The target is a MIP18 family-like domain-containing protein from Gemmatimonadota.

Target sequence: MTVTEKDIRDALKSVEDPELNLDLVVLGLIYDIEVNGADVHVVMSLTSPMCPVGDQLVREAKRAISEVDGVERCEVDLTFDPPWTPERIAPLIRSSLGL

Starting minibinder sequence: SARAREARRNAIIAAIIQVLERVVRDDPDLSLEALELIYSIVDYLRKKVVERGKFDPRAARALIARAERMLRLLKRLIREKKRELQ

Folding the sequences together gives this model.
């Protein structure tokens, strides 16, 4: 069983911001995915540091990653450096579809 | 407050639509797949404003009209791109 960043990114697509019902990957809220064997470390942000559901979203992300076959340990860190802006959506769209 | 949450949500939606408008304007060679993805996002966000525009209906209507204008443009661009691919 080999865990890949794609497996983790795909799992995180099941987690949605409850105000927008758009997934964390589309919103550009996933800042980093690091996979070391069965250990996964994700750095994520929120659309606002004032978001009252931040802890819930972090827990949902951990759950989604932990359900991926081969994952034994998962850490999800929340950061606001750099702060999220809607501009983070544009590179995702261009990179996915710009060919 | 609930009013403040609605205002913040609609501000985020407006900002996302603005970014997508700029992507469409600045990248005239977007693929069909990119145009269809942008369309689906704008249409989804428009529906969210329709469903949840409770405390400021005038601002909600303005945002809906902006989204609908973009959807009409995207529909035209998608149709044109499909003709180019025939």
């Amino acid at each position: 069983m080999t865990v890949t960043e794609k497996d983790i990114r795909d799992a995180l697509k099941s987690v949605e911001d409850p105000e927008l019902n758009l997934d964390l990957v589309v919103l550009g809220l996933i800042y980093d995915i690091e996979v070391n064997g069965a250990d996964v470390h994700v750095v994520m942000s929120l659309t606002s540091p004032m978001c009252p559901v931040g802890d819930q979203l972090v827990r949902e992300a951990k759950r989604a990653i932990s359900e991926v076959d081969g994952v034994e340990r998962c850490e999800v860190d929340l950061t606001f450096d750099p702060p999220w802006t809607p501009e983070r959506i544009a590179p995702l769209i261009r990179s996915s579809l710009g060919l | 407050s609930a009013r403040a949450r609605e205002a913040r949500r609609n501000a985020i939606i407006a900002a996302i639509i603005q970014v997508l408008e700029r992507v469409v304007r600045d990248d005239p060679d977007l693929s069909l797949e990119a145009l269809e993805l942008i369309y689906s996002i704008v249409d989804y966000l428009r529906k969210k404003v329709v469903e949840r525009g409770k405390f400021d209906p005038r601002a909600a209507r303005a945002l809906i009209a902006r989204a609908e204008r973009m959807l009409r443009l995207l529909k035209r661009l998608i149709r044109e791109k499909k003709r180019e691919l025939q």

All structures and binding outcomes described here are computed predictions, not measurements.

Round 1 tries R9Y/K48V, and predicted affinity is essentially unchanged. In the binder's first helix, Arg9 rests against target Glu19, which Tyr9 only grazes. In its second helix, Val48 gives up the contact Lys48 makes with target Asn21. New contacts elsewhere, including binder Ile41 against target Val26, may offset these losses. The starting sequence remains the working design.

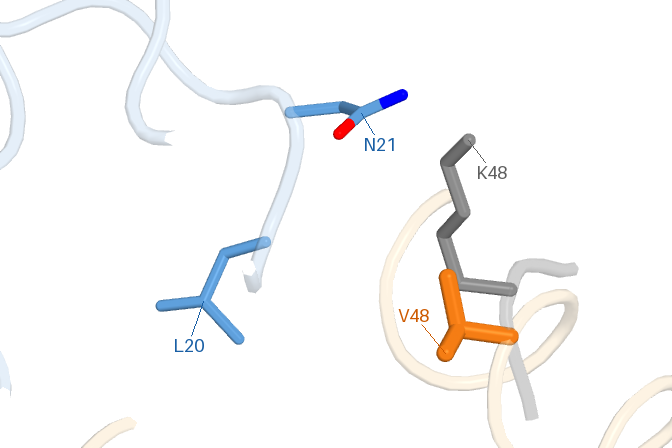
K48V is shown near target Leu20 and Asn21, with the old side chain gray, the new one orange and target residues blue. These views use one predicted model apiece and draw its polar contacts as dashes; the text goes by what most predictions agree on, which may be fewer bonds.

Round 2 introduces A15R/K48V, and the modelled interaction gets stronger. Arg15, in the first helix, lies against target Pro86 as alanine did, Val48 this time stays against target Asn21, and binder Leu45 gains contact with target Leu22. Arginine's long side chain may cover the proline ring better, but neither substitution is tested alone. Both enter the working design.

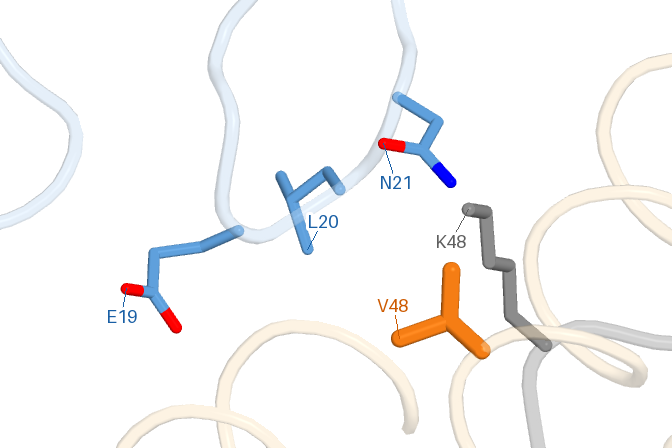
K48V is shown with target Glu19, Leu20 and Asn21.

In round 3, R15E/P57S is predicted to bind more weakly. Binder residue 15 still meets target Pro86, while residue 57, in the third helix, has no lasting target contact in either form. The contacts do not explain the decline, though a negative charge near target Glu87 could be unfavorable.

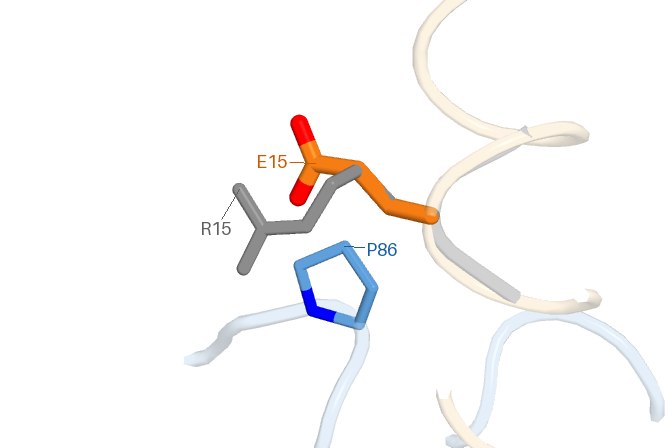
R15E is shown beside target Pro86, with the old binder laid onto the new pose.

With S31Y in round 4, predicted affinity decreases sharply. Ser31 sits in a binder loop without a persistent target contact, and the variant cannot be placed on the target with confidence. A bulky ring may disturb the turn between the helices or crowd the target.

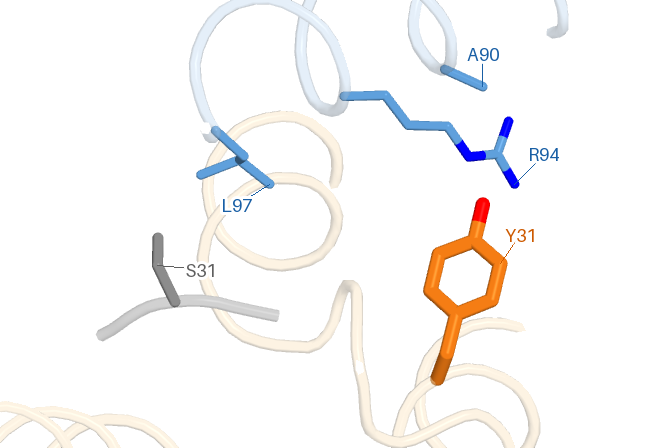
S31Y is overlaid on the earlier pose near target Ala90, Arg94 and Leu97.

Round 5 tests R8Y, which comes out behind in the prediction. In the binder's first helix, Arg8 only brushes target Met50, whereas Tyr8 hydrogen-bonds to the backbone of target Thr47 and leans on neighboring Ser48. These added contacts leave the loss unexplained, and Arg8 stays.

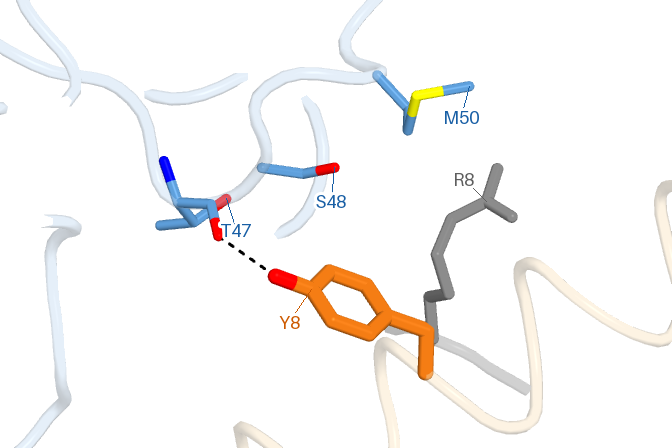
R8Y is shown with target Thr47, Ser48 and Met50.

Round 6 makes the substitution I38A, and predicted affinity increases. Ile38, in the binder's second helix, presses against target Ile93, which alanine hardly reaches. Meanwhile binder Arg8 gains a salt bridge to target Glu19 and contact with target Leu20, and binder Arg9 meets target Leu22. Removing bulk may let the binder settle more comfortably against this target loop. Ala38 is carried forward.

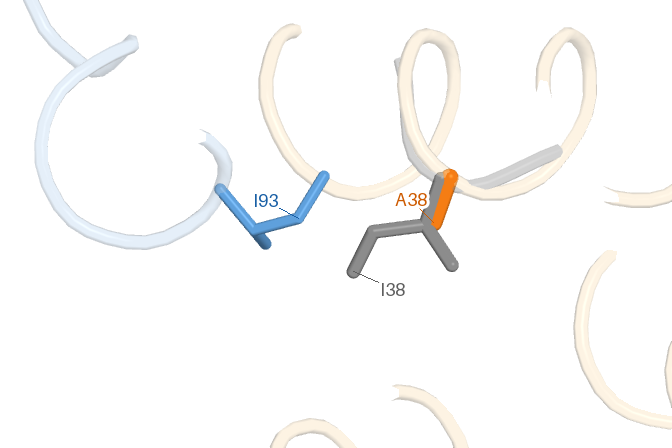
I38A is shown beside target Ile93, with the old binder laid onto the new pose.

In round 7, L37A makes the modelled interaction weaker. Leu37, in the binder's second helix, nestles against target Leu92 and Ile93. Alanine only skims target Leu97, and the binder shifts, separating its Arg15 from target Pro86. Unlike its neighbor at 38, this position seems to need a large nonpolar side chain, and leucine is kept.

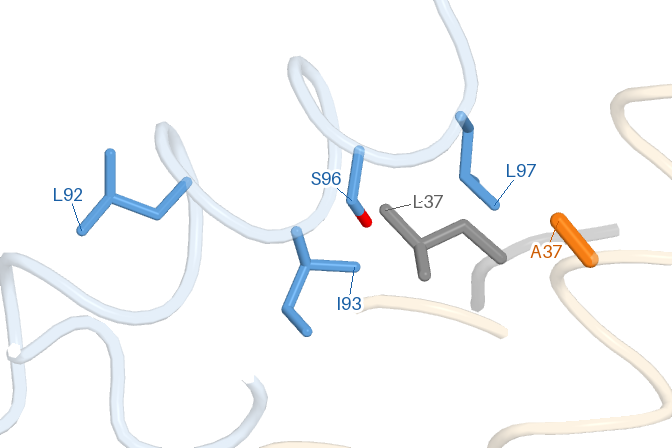
L37A is shown with target Leu92, Ile93, Ser96 and Leu97.

Round 8 tries R22Y, which comes out about level in the prediction. The binder's first helix loses the salt bridge from Arg22 to target Glu87, and tyrosine makes only glancing contact with target Arg94. A new salt bridge from binder Asp26 to that arginine may compensate. The working design keeps Arg22.

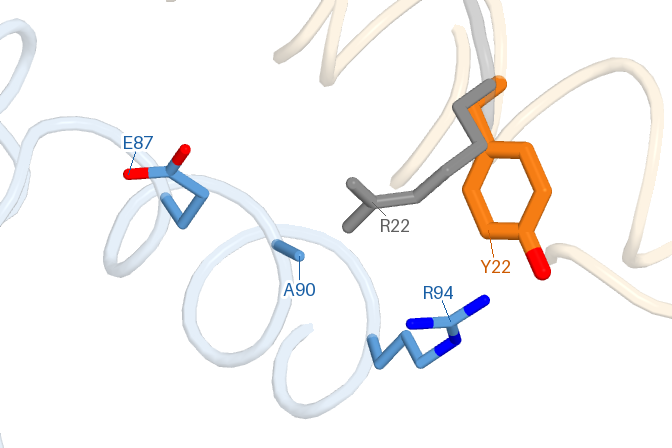
R22Y is shown with target Glu87, Ala90 and Arg94.

The round 9 variant, L30I/A34D, is predicted to bind far more weakly. Leu30 in the binder's loop and Ala34 in its second helix both lightly touch target Ile93, and the variant has no reliable pose. Placing a charged aspartate against this nonpolar surface is a plausible cause, although the loop substitution may contribute.

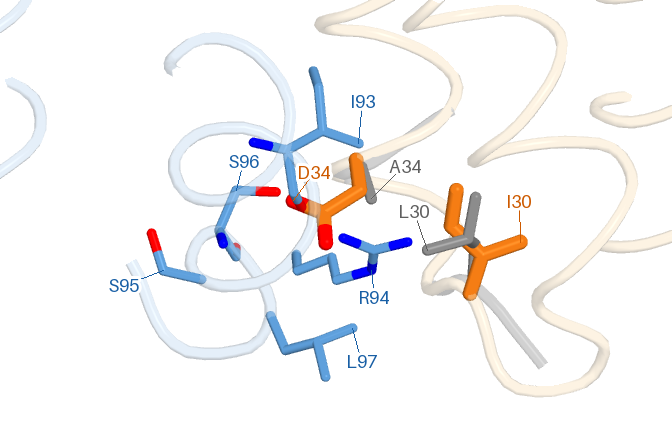
L30I/A34D is overlaid on the earlier pose near target Ile93, Ser96 and Leu97.

Round 10 combines R9Y/I12H, and the modelled interaction gets much weaker. Both original first-helix residues lie against target Leu20, and binder Arg9 also hydrogen-bonds to its backbone. No dependable arrangement emerges for the variant. The tolerance of R9Y in round 1 casts suspicion on the more polar histidine, but that was a different background.

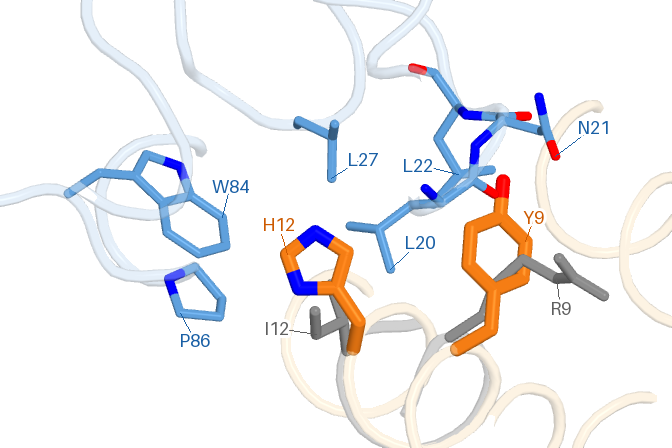
R9Y/I12H is overlaid on the earlier pose near target Leu20, Leu22 and Trp84.

R52K, in round 11, leaves predicted affinity about where it was. Arg52, in the binder's second helix, hydrogen-bonds to the backbone of target Asn21, a residue the shorter lysine scarcely reaches. That bond appears dispensable here, at least when the positive charge remains. Arg52 is retained.

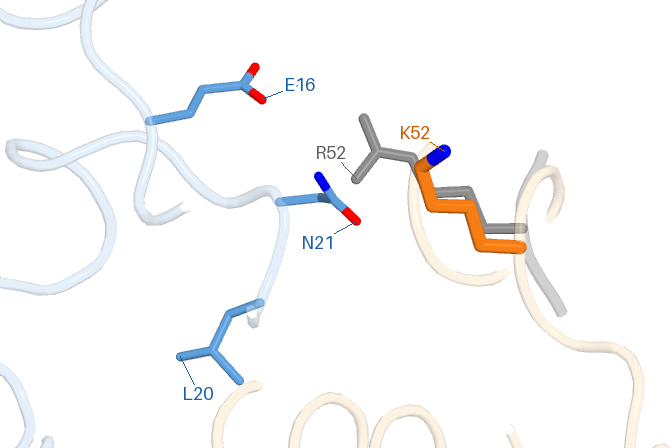
R52K is shown with target Glu16, Leu20 and Asn21.

Round 12 tests I41V, and predicted affinity decreases. From the binder's second helix, Ile41 spans target Val26 and Ile89, while valine reaches only the former. Being one carbon smaller, it probably leaves this hydrophobic space underfilled.

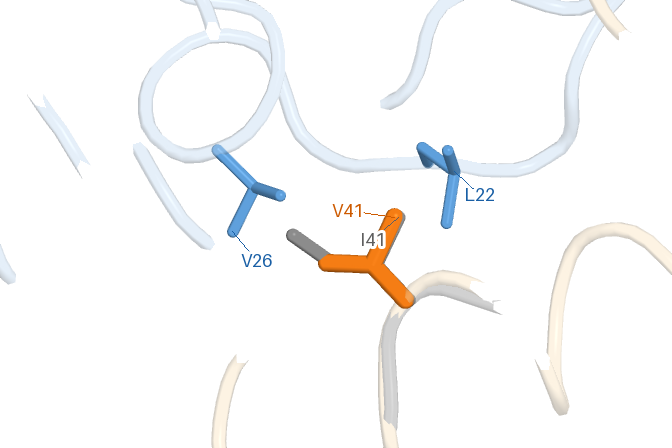
I41V is shown with target Leu22 and Val26, with the old binder laid onto the new pose.

In round 13, L45M comes out far behind in the prediction. Leu45, in the binder's second helix, sits against target Val26, but methionine meets target Leu22 instead. The pose shifts, and binder Arg9 loses its hydrogen bond to the backbone of target Leu20. Both side chains are nonpolar, which suggests that leucine's branched shape matters.

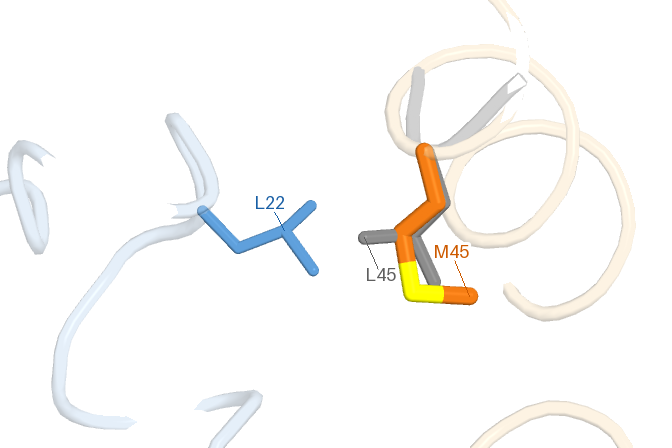
L45M is shown beside target Leu22, with the old binder laid onto the new pose.

Round 14 introduces R8H/I16W, and predicted affinity decreases steeply. In the working design's first helix, Arg8 pairs with target Glu19, and Ile16 fits against target Leu27 and Ile89. The variant's placement is too uncertain to read. Tryptophan may be too large for the site, and histidine is a poor salt-bridge partner, but their effects cannot be separated.

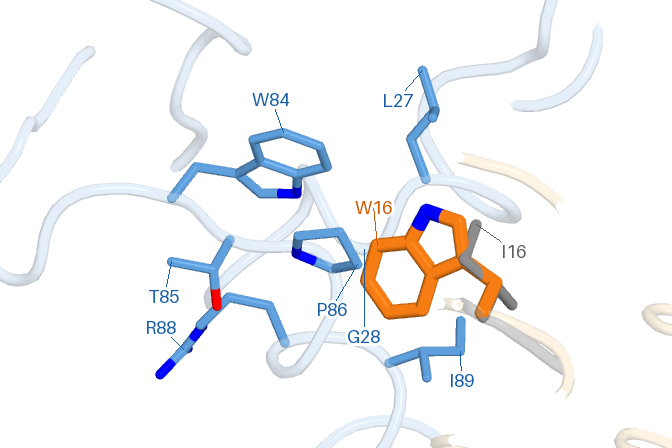
I16W is overlaid on the earlier pose near target Leu27, Trp84, Pro86 and Ile89.

With Y44K in round 15, the binder is predicted to bind much more tightly. Tyr44, in its second helix, covers target Leu22 and Val26, while lysine contacts only Leu22. The pose shifts, and binder Arg5 and Arg9 form salt bridges with target Glu19 in place of binder Arg8. Removing the ring may permit this seating, and added positive charge may suit the acidic loop. Lys44 joins the working design.

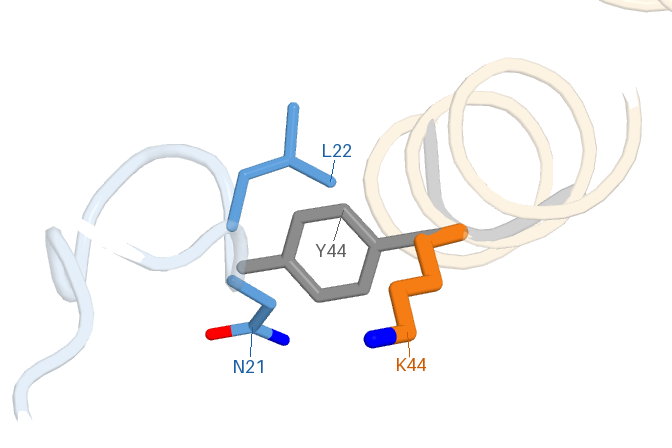
Y44K is shown with target Asn21 and Leu22, with the old binder laid onto the new pose.

Round 16 tries L45R, and the modelled interaction gets far weaker. Arginine keeps leucine's contacts with target Leu20 and Leu22 and adds a hydrogen bond to the Leu20 backbone. However, binder Arg5 and Arg9 lose their salt bridges to target Glu19. Fitting a charge between leucines probably costs more than the new bond returns.

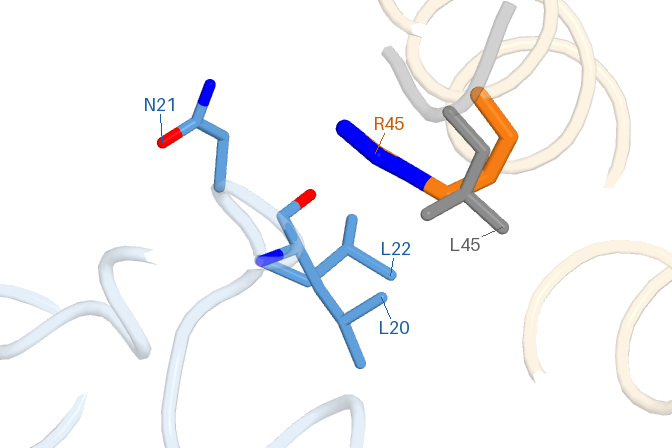
L45R is shown with target Leu20, Asn21 and Leu22.

In round 17, K44Y/R52V greatly decreases predicted affinity. Binder Tyr44 regains target Val26 and hydrogen-bonds to the backbone of target Asn21 and Asp23. Valine at 52 loses arginine's hydrogen bonds to target Pro18 and Asn21, and binder Arg9 parts from target Glu19. The result agrees with round 15, although R52V may share responsibility.

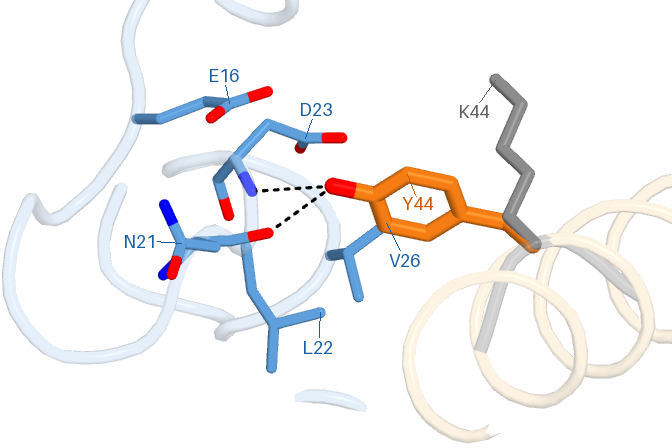
K44Y is shown with target Asn21, Leu22, Asp23 and Val26, with the old binder laid onto the new pose.

Round 18 tests I13E/R15Q, which comes out behind in the prediction. These first-helix positions still touch target Leu20 and Pro86, respectively, but binder Arg5 loses its salt bridge to target Glu19. Glutamate may be ill suited to a leucine in an acidic loop, and both substitutions make the binder more negative, so either could matter.

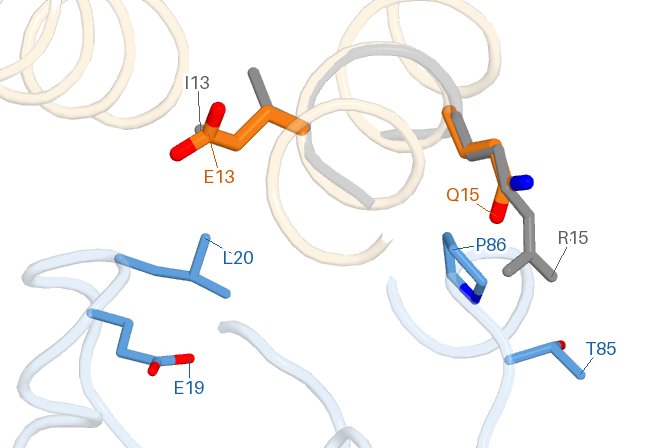
I13E/R15Q is shown with target Glu19, Leu20, Thr85 and Pro86.

The round 19 variant, L45F, is predicted to bind more weakly. Phenylalanine meets target Leu20 and Leu22 as leucine does, but binder Ile41 loses target Val26, binder Lys44 loses target Leu22, and the salt bridge from binder Arg9 to target Glu19 breaks. The larger ring may hold its neighbors away from the surface, and Leu45 stays.

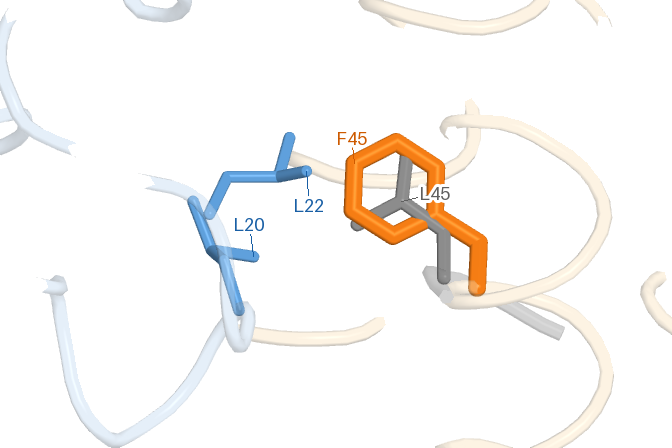
L45F is shown with target Leu20 and Leu22.

The best design overall is that of round 15, which carries A15R/I38A/Y44K/K48V. It is predicted to bind much more tightly than the start, and its interface is modelled with confidence.

Final sequence: SARAREARRNAIIARIIQVLERVVRDDPDLSLEALELAYSIVDKLRKVVVERGKFDPRAARALIARAERMLRLLKRLIREKKRELQ

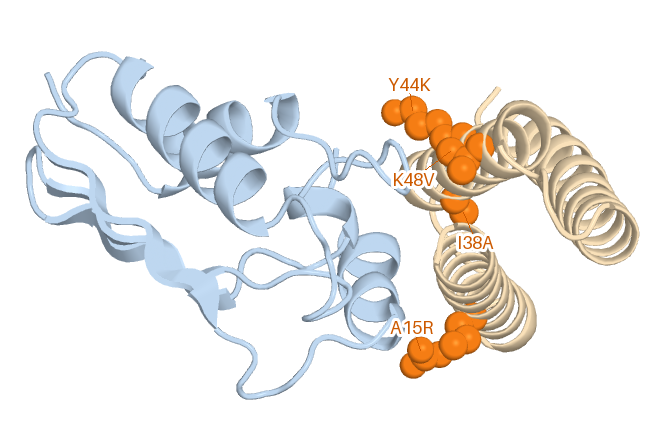
The final complex is shown with the target pale blue, the binder pale orange and the side chains that differ from the start as orange spheres.

Against this target, the predictions favor two helices presenting a closely fitted nonpolar face. On the binder's first helix, Ile12 and Ile13 cover target Leu20, while Ile16 and Val19 meet the surface around target Pro86. On the second, Leu37 reaches target Val26 and Ile93, Ile41 meets target Leu22 and Val26, and Leu45 lies against target Leu20 and Leu22. Size and shape both count: alanine is favored over isoleucine at 38, shortening 37 or 41 is disfavored, and leucine at 45 outperforms methionine, arginine and phenylalanine.

Around that face, the predictions favor positive side chains near the target's Glu19 loop, with binder Arg5 and Arg9 forming salt bridges and lysine strongly preferred to tyrosine at 44. Binder Arg15 and Val48 are supported as a pair. Tyrosine at 8 or 31 is best avoided. Paired substitutions also argue, less directly, against acidic residues at 13, 15 and 34, histidine at 12 and tryptophan at 16.